User: What is the target?

Reply: It is a Trm112 family protein from a Gammaproteobacteria bacterium, possibly a single domain of it. The binder is an 88-residue minibinder.

User: Here is the target sequence: MSINQKLLDMLCCPATKIPVVKLEKEALSDLNSKIESGEVFYNDGVKVEAQIKEALITKNNELIYVVEDGIPIMITEKSIAADFIDQNLL

And the starting binder: GEEELYEVEIIKEEDGTLIIEIIDPNGEKPVILAVKNGDKLLEFFKSFSKLTKGVFKSPNGSVKIYFKNKKDAKSFMKLALKLIKLLQ

Modelled complex:
Amino acid sequence: MSINQKLLDMLCCPATKIPVVKLEKEALSDLNSKIESGEVFYNDGVKVEAQIKEALITKNNELIYVVEDGIPIMITEKSIAADFIDQNLL
Amino acid sequence: GEEELYEVEIIKEEDGTLIIEIIDPNGEKPVILAVKNGDKLLEFFKSFSKLTKGVFKSPNGSVKIYFKNKKDAKSFMKLALKLIKLLQ
């Protein structure tokens, strides 16, 4: 299930008010590879265990929010630092 | 005991951002959304709250709607996402 661009234009990060866009396929694939290696953690320090099917990234390329069942989970504690992704893919 | 209710709370911030939250019976927030320029959506939910058994708290601009389970609160959140597209 995908969030369309018109909806994304109306969403923002609740903490910073910075707009969000889809995390692109190549960047998401890189993130998922590192999740599989056990290298990725939520902001609260809990290890990310599951592969991510859809995510959003803030336009300043700092924070990633997981989309679950079509609902963006914009909780600071469950955000993922974009630093885990190869920066050349952002 | 206390009721085991899920609350969907809709709050307007000073900069016009609308925060929509699911709050579980323990006070934890498993879902949060932020919507830019949400005035029309807030006005819709205020009117909707008057038509249902939802609790409306007008002075601070919030709307509170209660559900008996997480599934129904999430379904309401999905409705809100659809309405965001329609009301812009």

What is the site like?

Reply: It joins a helical stretch of the target, including L7 and M10, to loops carrying C12, P14, K17 and D69 through I75. The binder's third strand makes backbone hydrogen bonds with target C12 and M74, while its second helix lies against L7, M10 and I71. Binder E13 and D15 form salt bridges with target K17. All structures and binding outcomes here are computed, not measured.

User: What does T17D/L81A do to predicted binding?

Reply: It weakens it. Binder T17, on the second strand, rests against target K17, and L81, on the second helix, touches target L7 and I71. The new design has no reliable pose, so its contacts are unknown and neither substitution can be singled out. The starting design remains the incumbent, the best so far.

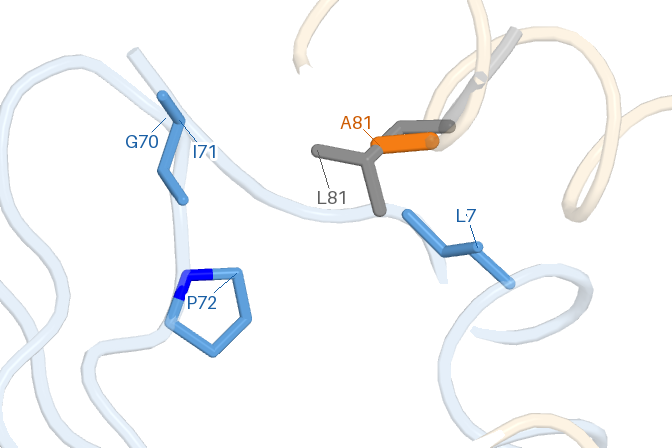
Binder L81A, laid onto the earlier design's pose, near target L7, G70, I71 and P72, with the old side chain gray, the new one orange and target residues blue. Each close-up shows one of several predicted models, with close polar atoms joined by dashes; only those that persist from model to model count as bonds in the text.

User: Evaluate the effect of L81A alone on affinity.

Reply: Predicted affinity decreases, again without a dependable pose. This substitution is therefore enough to hurt. Alanine probably cannot fill the hydrophobic space that leucine occupies beside target L7 and I71.

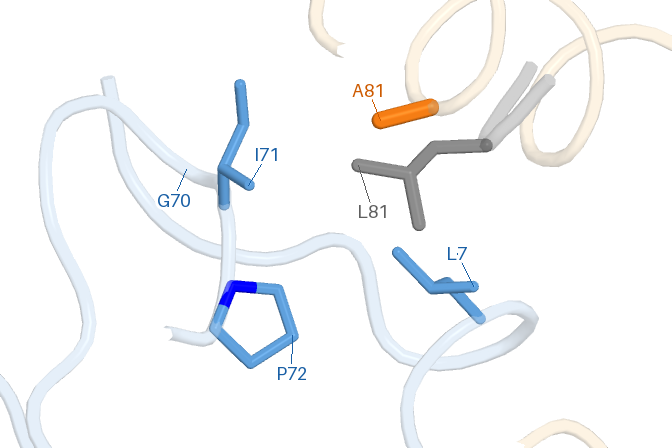
Binder L81A near target L7, G70, I71 and P72.

User: Would you keep L33I/L81F/I84F or drop it?

Reply: Drop it; predicted binding suffers. Binder L33, on the third strand, touches target P72, and I84, a helical turn beyond L81, touches target L7 and M10. Two aromatic rings might crowd that surface, but the model cannot place this design with confidence, so that is conjecture.

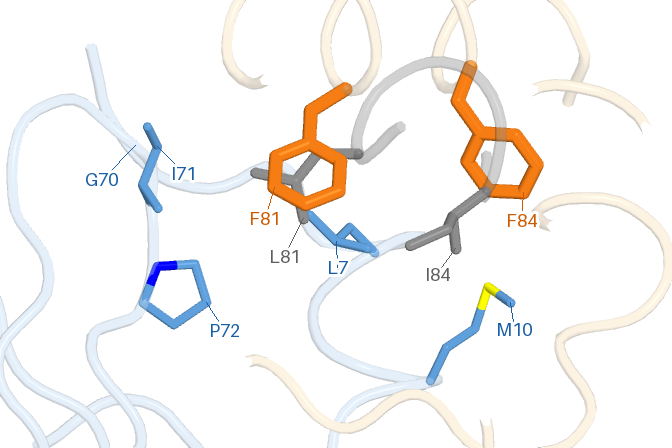
Binder L81F/I84F near target L7, M10, I71 and P72.

User: Estimate whether K78E/L81M/I84V improves, impairs or maintains binding.

Reply: It likely impairs it. Binder K78, on the second helix, forms a salt bridge with target D69, which glutamate would be expected to repel. The other substitutions reshape the hydrophobic face against target L7. No trustworthy pose emerges to separate these effects, and the incumbent stands.

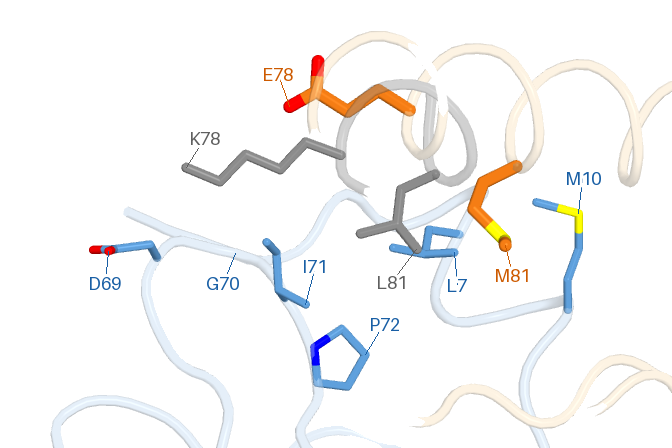
Binder L81M/K78E near target L7, M10, D69 and I71.

User: What does I32K/K36M do to binding?

Reply: It strengthens predicted binding, making this the incumbent. On the third strand, binder K32 keeps isoleucine's contact with target P14 and its backbone bond to M74, but loses I75. In the following loop, M36 gives up lysine's hydrogen bond to the target D9 backbone, holds on to M10 and C12, and adds P19. Binder L33 also loosens from target P72. Methionine may suit its nonpolar neighbors, though either substitution could supply the gain.

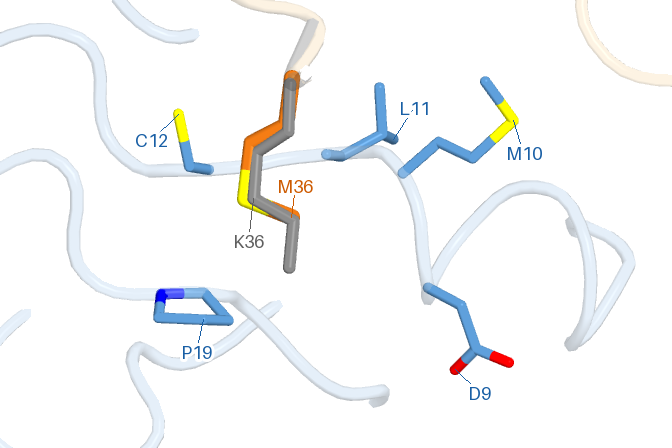
Binder K36M near target D9, M10, C12 and P19.

User: Evaluate the effect of L33I/Q88N on affinity.

Reply: Computed affinity increases, and both carry forward. Binder L33 only grazes target I71, P72 and M74, whereas I33 settles against I71 and P72. At the binder's C-terminus, N88 touches target M10 just as glutamine does. The contacts point toward isoleucine, whose branched shape suits strands, but it is not tested alone.

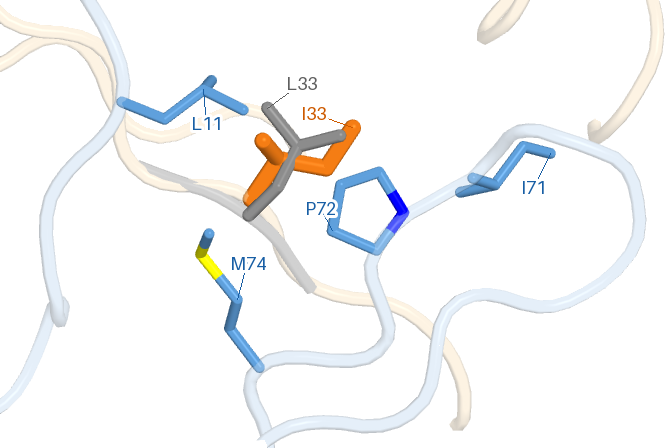
Binder L33I near target L11, I71, P72 and M74.

User: Would you keep P30I or drop it?

Reply: Keep it as the new incumbent; modelled binding improves. Either residue at binder position 30 only brushes target I73 and I75, but neighboring V31 gains a contact with target I71. The benefit may be indirect: replacing proline frees the backbone and could let the third strand sit better.

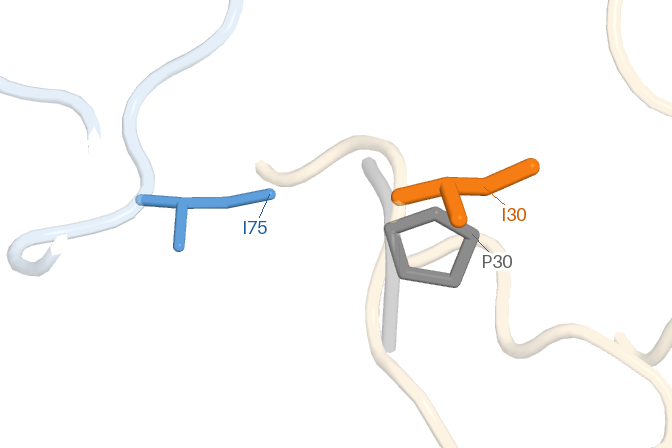
Binder P30I near target I75.

User: Estimate whether K32E/M77R improves, impairs or maintains binding.

Reply: It likely impairs it severely, so the incumbent stays. Binder E32 gains target I75 and hydrogen bonds to T76, but loses the backbone bond to M74 and sits near the like charge of target E77. On the second helix, binder R77 touches target I71 as methionine does. Binder V31, I33 and V35 lose their contacts with target I71, P72 and M10, respectively, though M36 picks up P19. Repulsion may unseat the strand, but arginine could share the blame.

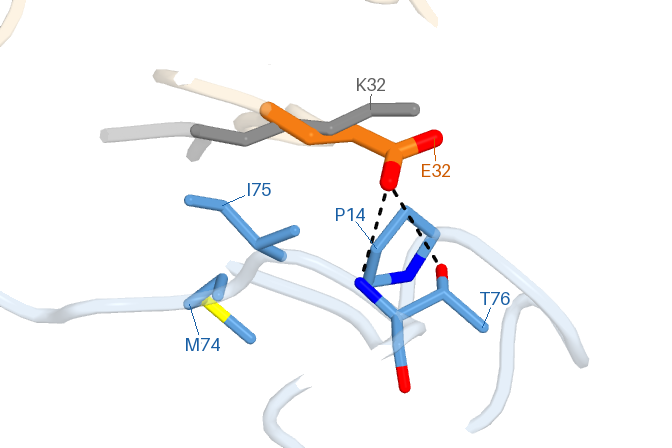
Binder K32E near target P14, M74, I75 and T76.

User: What does I19K/L81A/K85R do to binding?

Reply: It weakens predicted binding sharply, and the design is set aside. In the incumbent, binder I19 on the second strand skims target P14, L81 meets L7 and I71, and K85 on the second helix meets N4 and L7. The new pose is too uncertain to read. L81A is already unfavorable alone, and the other two may add to the damage.

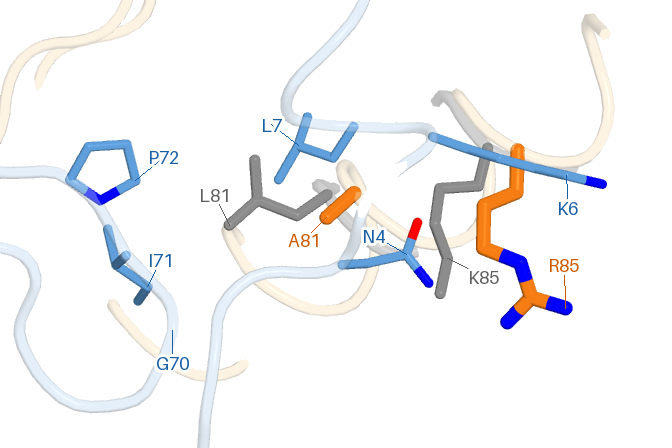
Binder K85R/L81A near target N4, K6, L7 and I71.

User: Evaluate the effect of I30P/K32A on affinity.

Reply: Predicted affinity decreases. Binder A32 preserves the backbone bond to target M74 but no longer reaches P14. Proline at 30 makes the same faint contacts as isoleucine, yet restoring it undoes an earlier gain. Both could contribute, and neither is kept.

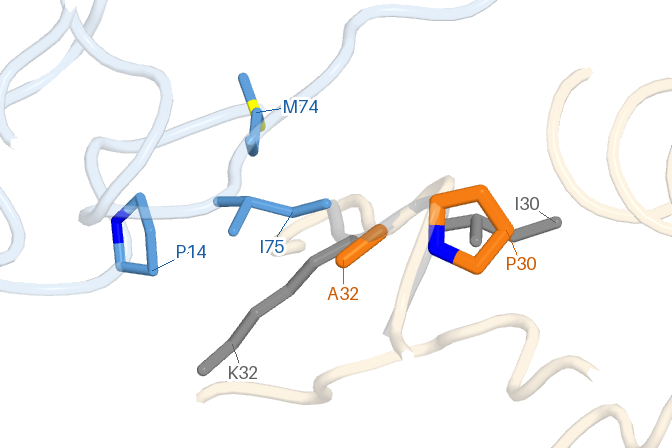
Binder K32A/I30P near target P14, M74 and I75.

User: Would you keep I30V/M36K or drop it?

Reply: Either way; predicted binding hardly shifts, and the incumbent stays. Binder V30 is as peripheral as isoleucine. K36 retains the backbone bond to target M10 and the contact with C12, but stops packing against M10, while binder V31 loses target I71. Unless the substitutions offset each other, methionine at 36 is not essential.

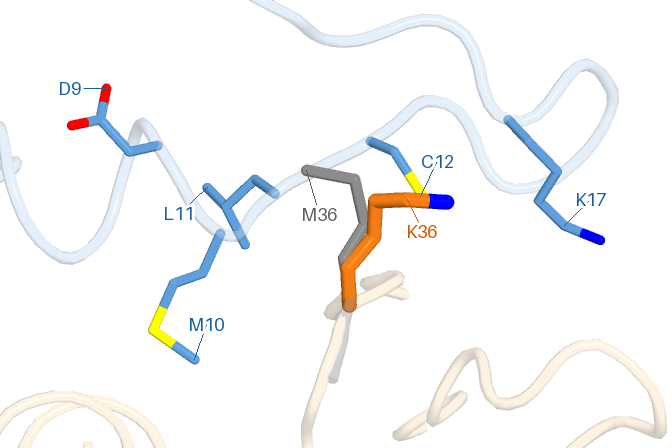
Binder M36K near target D9, M10, C12 and K17.

User: Estimate whether M77Q/K85L improves, impairs or maintains binding.

Reply: It likely impairs it, so neither carries forward. Binder L85 adds target K6 to lysine's contacts with N4 and L7. However, Q77 scarcely reaches target I71, and binder V31 and L81 lose that residue too. Polar glutamine may cover I71 less well than methionine, although its effect is not isolated.

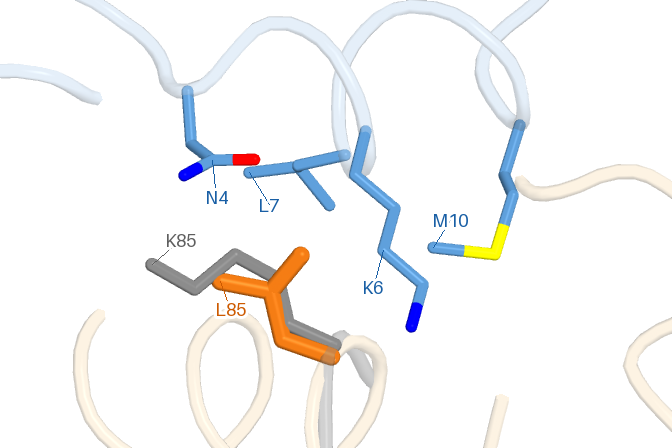
Binder K85L near target N4, K6, L7 and M10.

User: What does K78R/K85E do to binding?

Reply: It strengthens predicted binding and gives a new incumbent. Binder R78 trades lysine's salt bridge with target D69 for a hydrogen bond to that residue's backbone, while still touching I71. E85 loses target L7 but gains a hydrogen bond to N4, whose amide is a natural partner for a carboxylate. Either new bond could account for the improvement.

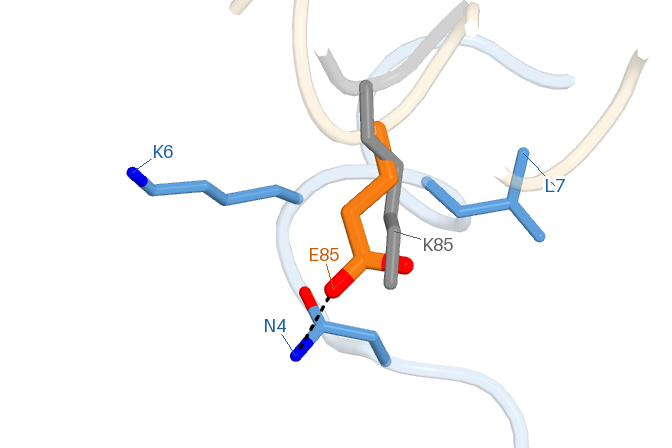
Binder K85E near target N4, K6 and L7.

User: Evaluate the effect of V31A on affinity.

Reply: There is no discernible effect on computed affinity, and valine stays. Binder A31 only grazes target I71, where valine makes firm contact. Meanwhile binder K29 gains target I75 and L81 gains P72, so small adjustments may compensate.

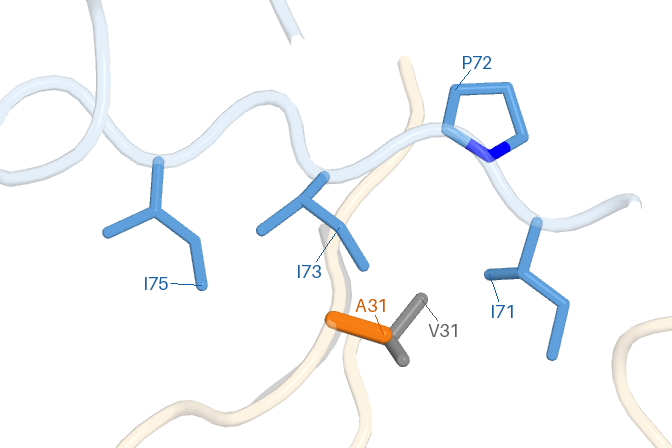
Binder V31A near target I71, P72, I73 and I75.

User: Would you keep K12L/K57E/N88Q or drop it?

Reply: Keep it; predicted binding improves, and this becomes the incumbent. Binder positions 12 and 57, on the first and fourth strands, have no lasting target contact before or after. Restored Q88 keeps target M10 and now also touches K6, hydrogen-bonding to its backbone. Binder T17, L81 and I84 lose target K17, I71 and L7, respectively. Glutamine's longer reach may help, but indirect effects of the other substitutions remain possible.

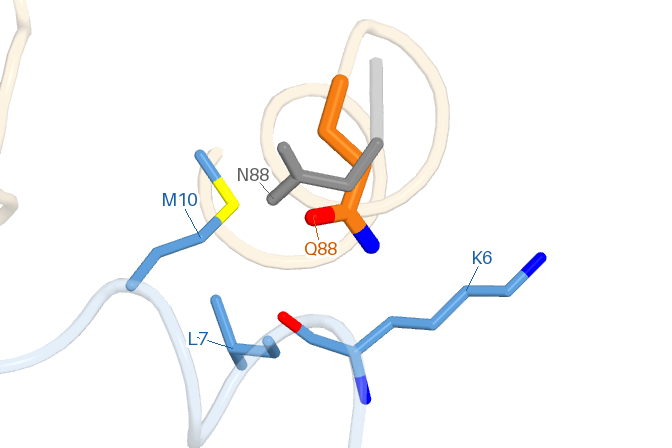
Binder N88Q near target K6, L7 and M10.

User: Estimate whether A34G/V35I improves, impairs or maintains binding.

Reply: It likely maintains it, leaving the incumbent in place. On the third strand, binder G34 loses alanine's packing against target C12 and P14 but keeps the backbone bond to C12. I35 touches target M10 as valine does. Binder T17 and I19 gain target K17 and P14, and R78 forms a salt bridge with D69, perhaps offsetting the missing methyl group.

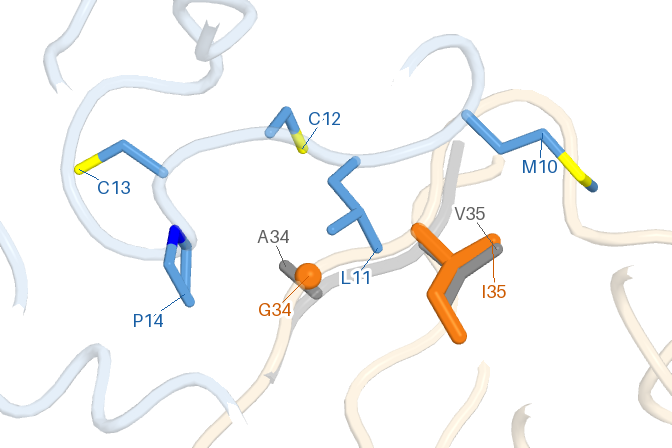
Binder A34G/V35I near target M10, C12 and P14.

User: What does V31A/A34G/L51S do to binding?

Reply: Nothing notable; predicted binding holds steady, as does the incumbent. Binder A31 loosens from target I71, and G34 again keeps only its backbone bond to C12. Position 51, on the first helix, has no steady target contact as leucine or serine. Binder I19 and K29 pick up target P14 and I75. The backbone probably matters more than the side chain at 34.

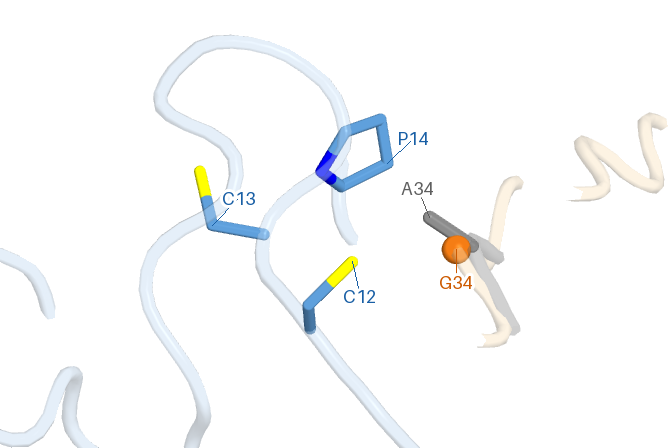
Binder A34G near target C12, C13 and P14.

User: Which design is best overall?

Reply: The one carrying K12L/P30I/I32K/L33I/K36M/K57E/K78R/K85E relative to the start. It is predicted to bind far better, with a confidently modelled interface.

Its sequence is: GEEELYEVEIILEEDGTLIIEIIDPNGEKIVKIAVMNGDKLLEFFKSFSKLTKGVFESPNGSVKIYFKNKKDAKSFMRLALKLIELLQ

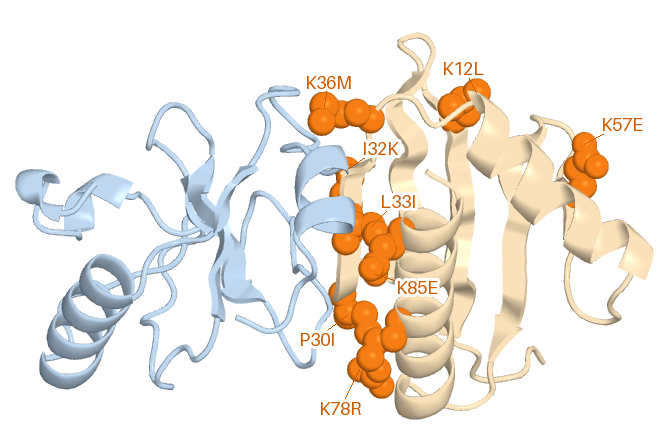
The whole final complex, with the target pale blue, the binder pale orange and side chains that differ from the start as orange spheres.

User: What does this target want from a binder?

Reply: The predictions favor backbone hydrogen bonds from binder positions 32, 34 and 36 to target M74, C12 and M10. Along that strand, they prefer isoleucine to proline at 30, with valine apparently acceptable. The best design has lysine at 32 against target P14 and isoleucine at 33 against P72. Positions 31 and 34 tolerate smaller residues, and 36 accepts methionine or lysine.

On the second helix, they favor hydrophobic M77, L81 and I84 against target I71, L7 and M10. Around these sit hydrogen-bonding side chains: binder R78 to the target D69 backbone, E85 to N4 and Q88 to the K6 backbone. Binder E13 and D15 keep their salt bridges with target K17, though neither is varied.

The clearest things to avoid are alanine at 81 and proline at 30. Acids at 32 or 78, alanine at 32, polar residues at 77 and aromatics at 81 and 84 also appear in designs predicted to bind less well, but only alongside other substitutions, so those cautions are less certain.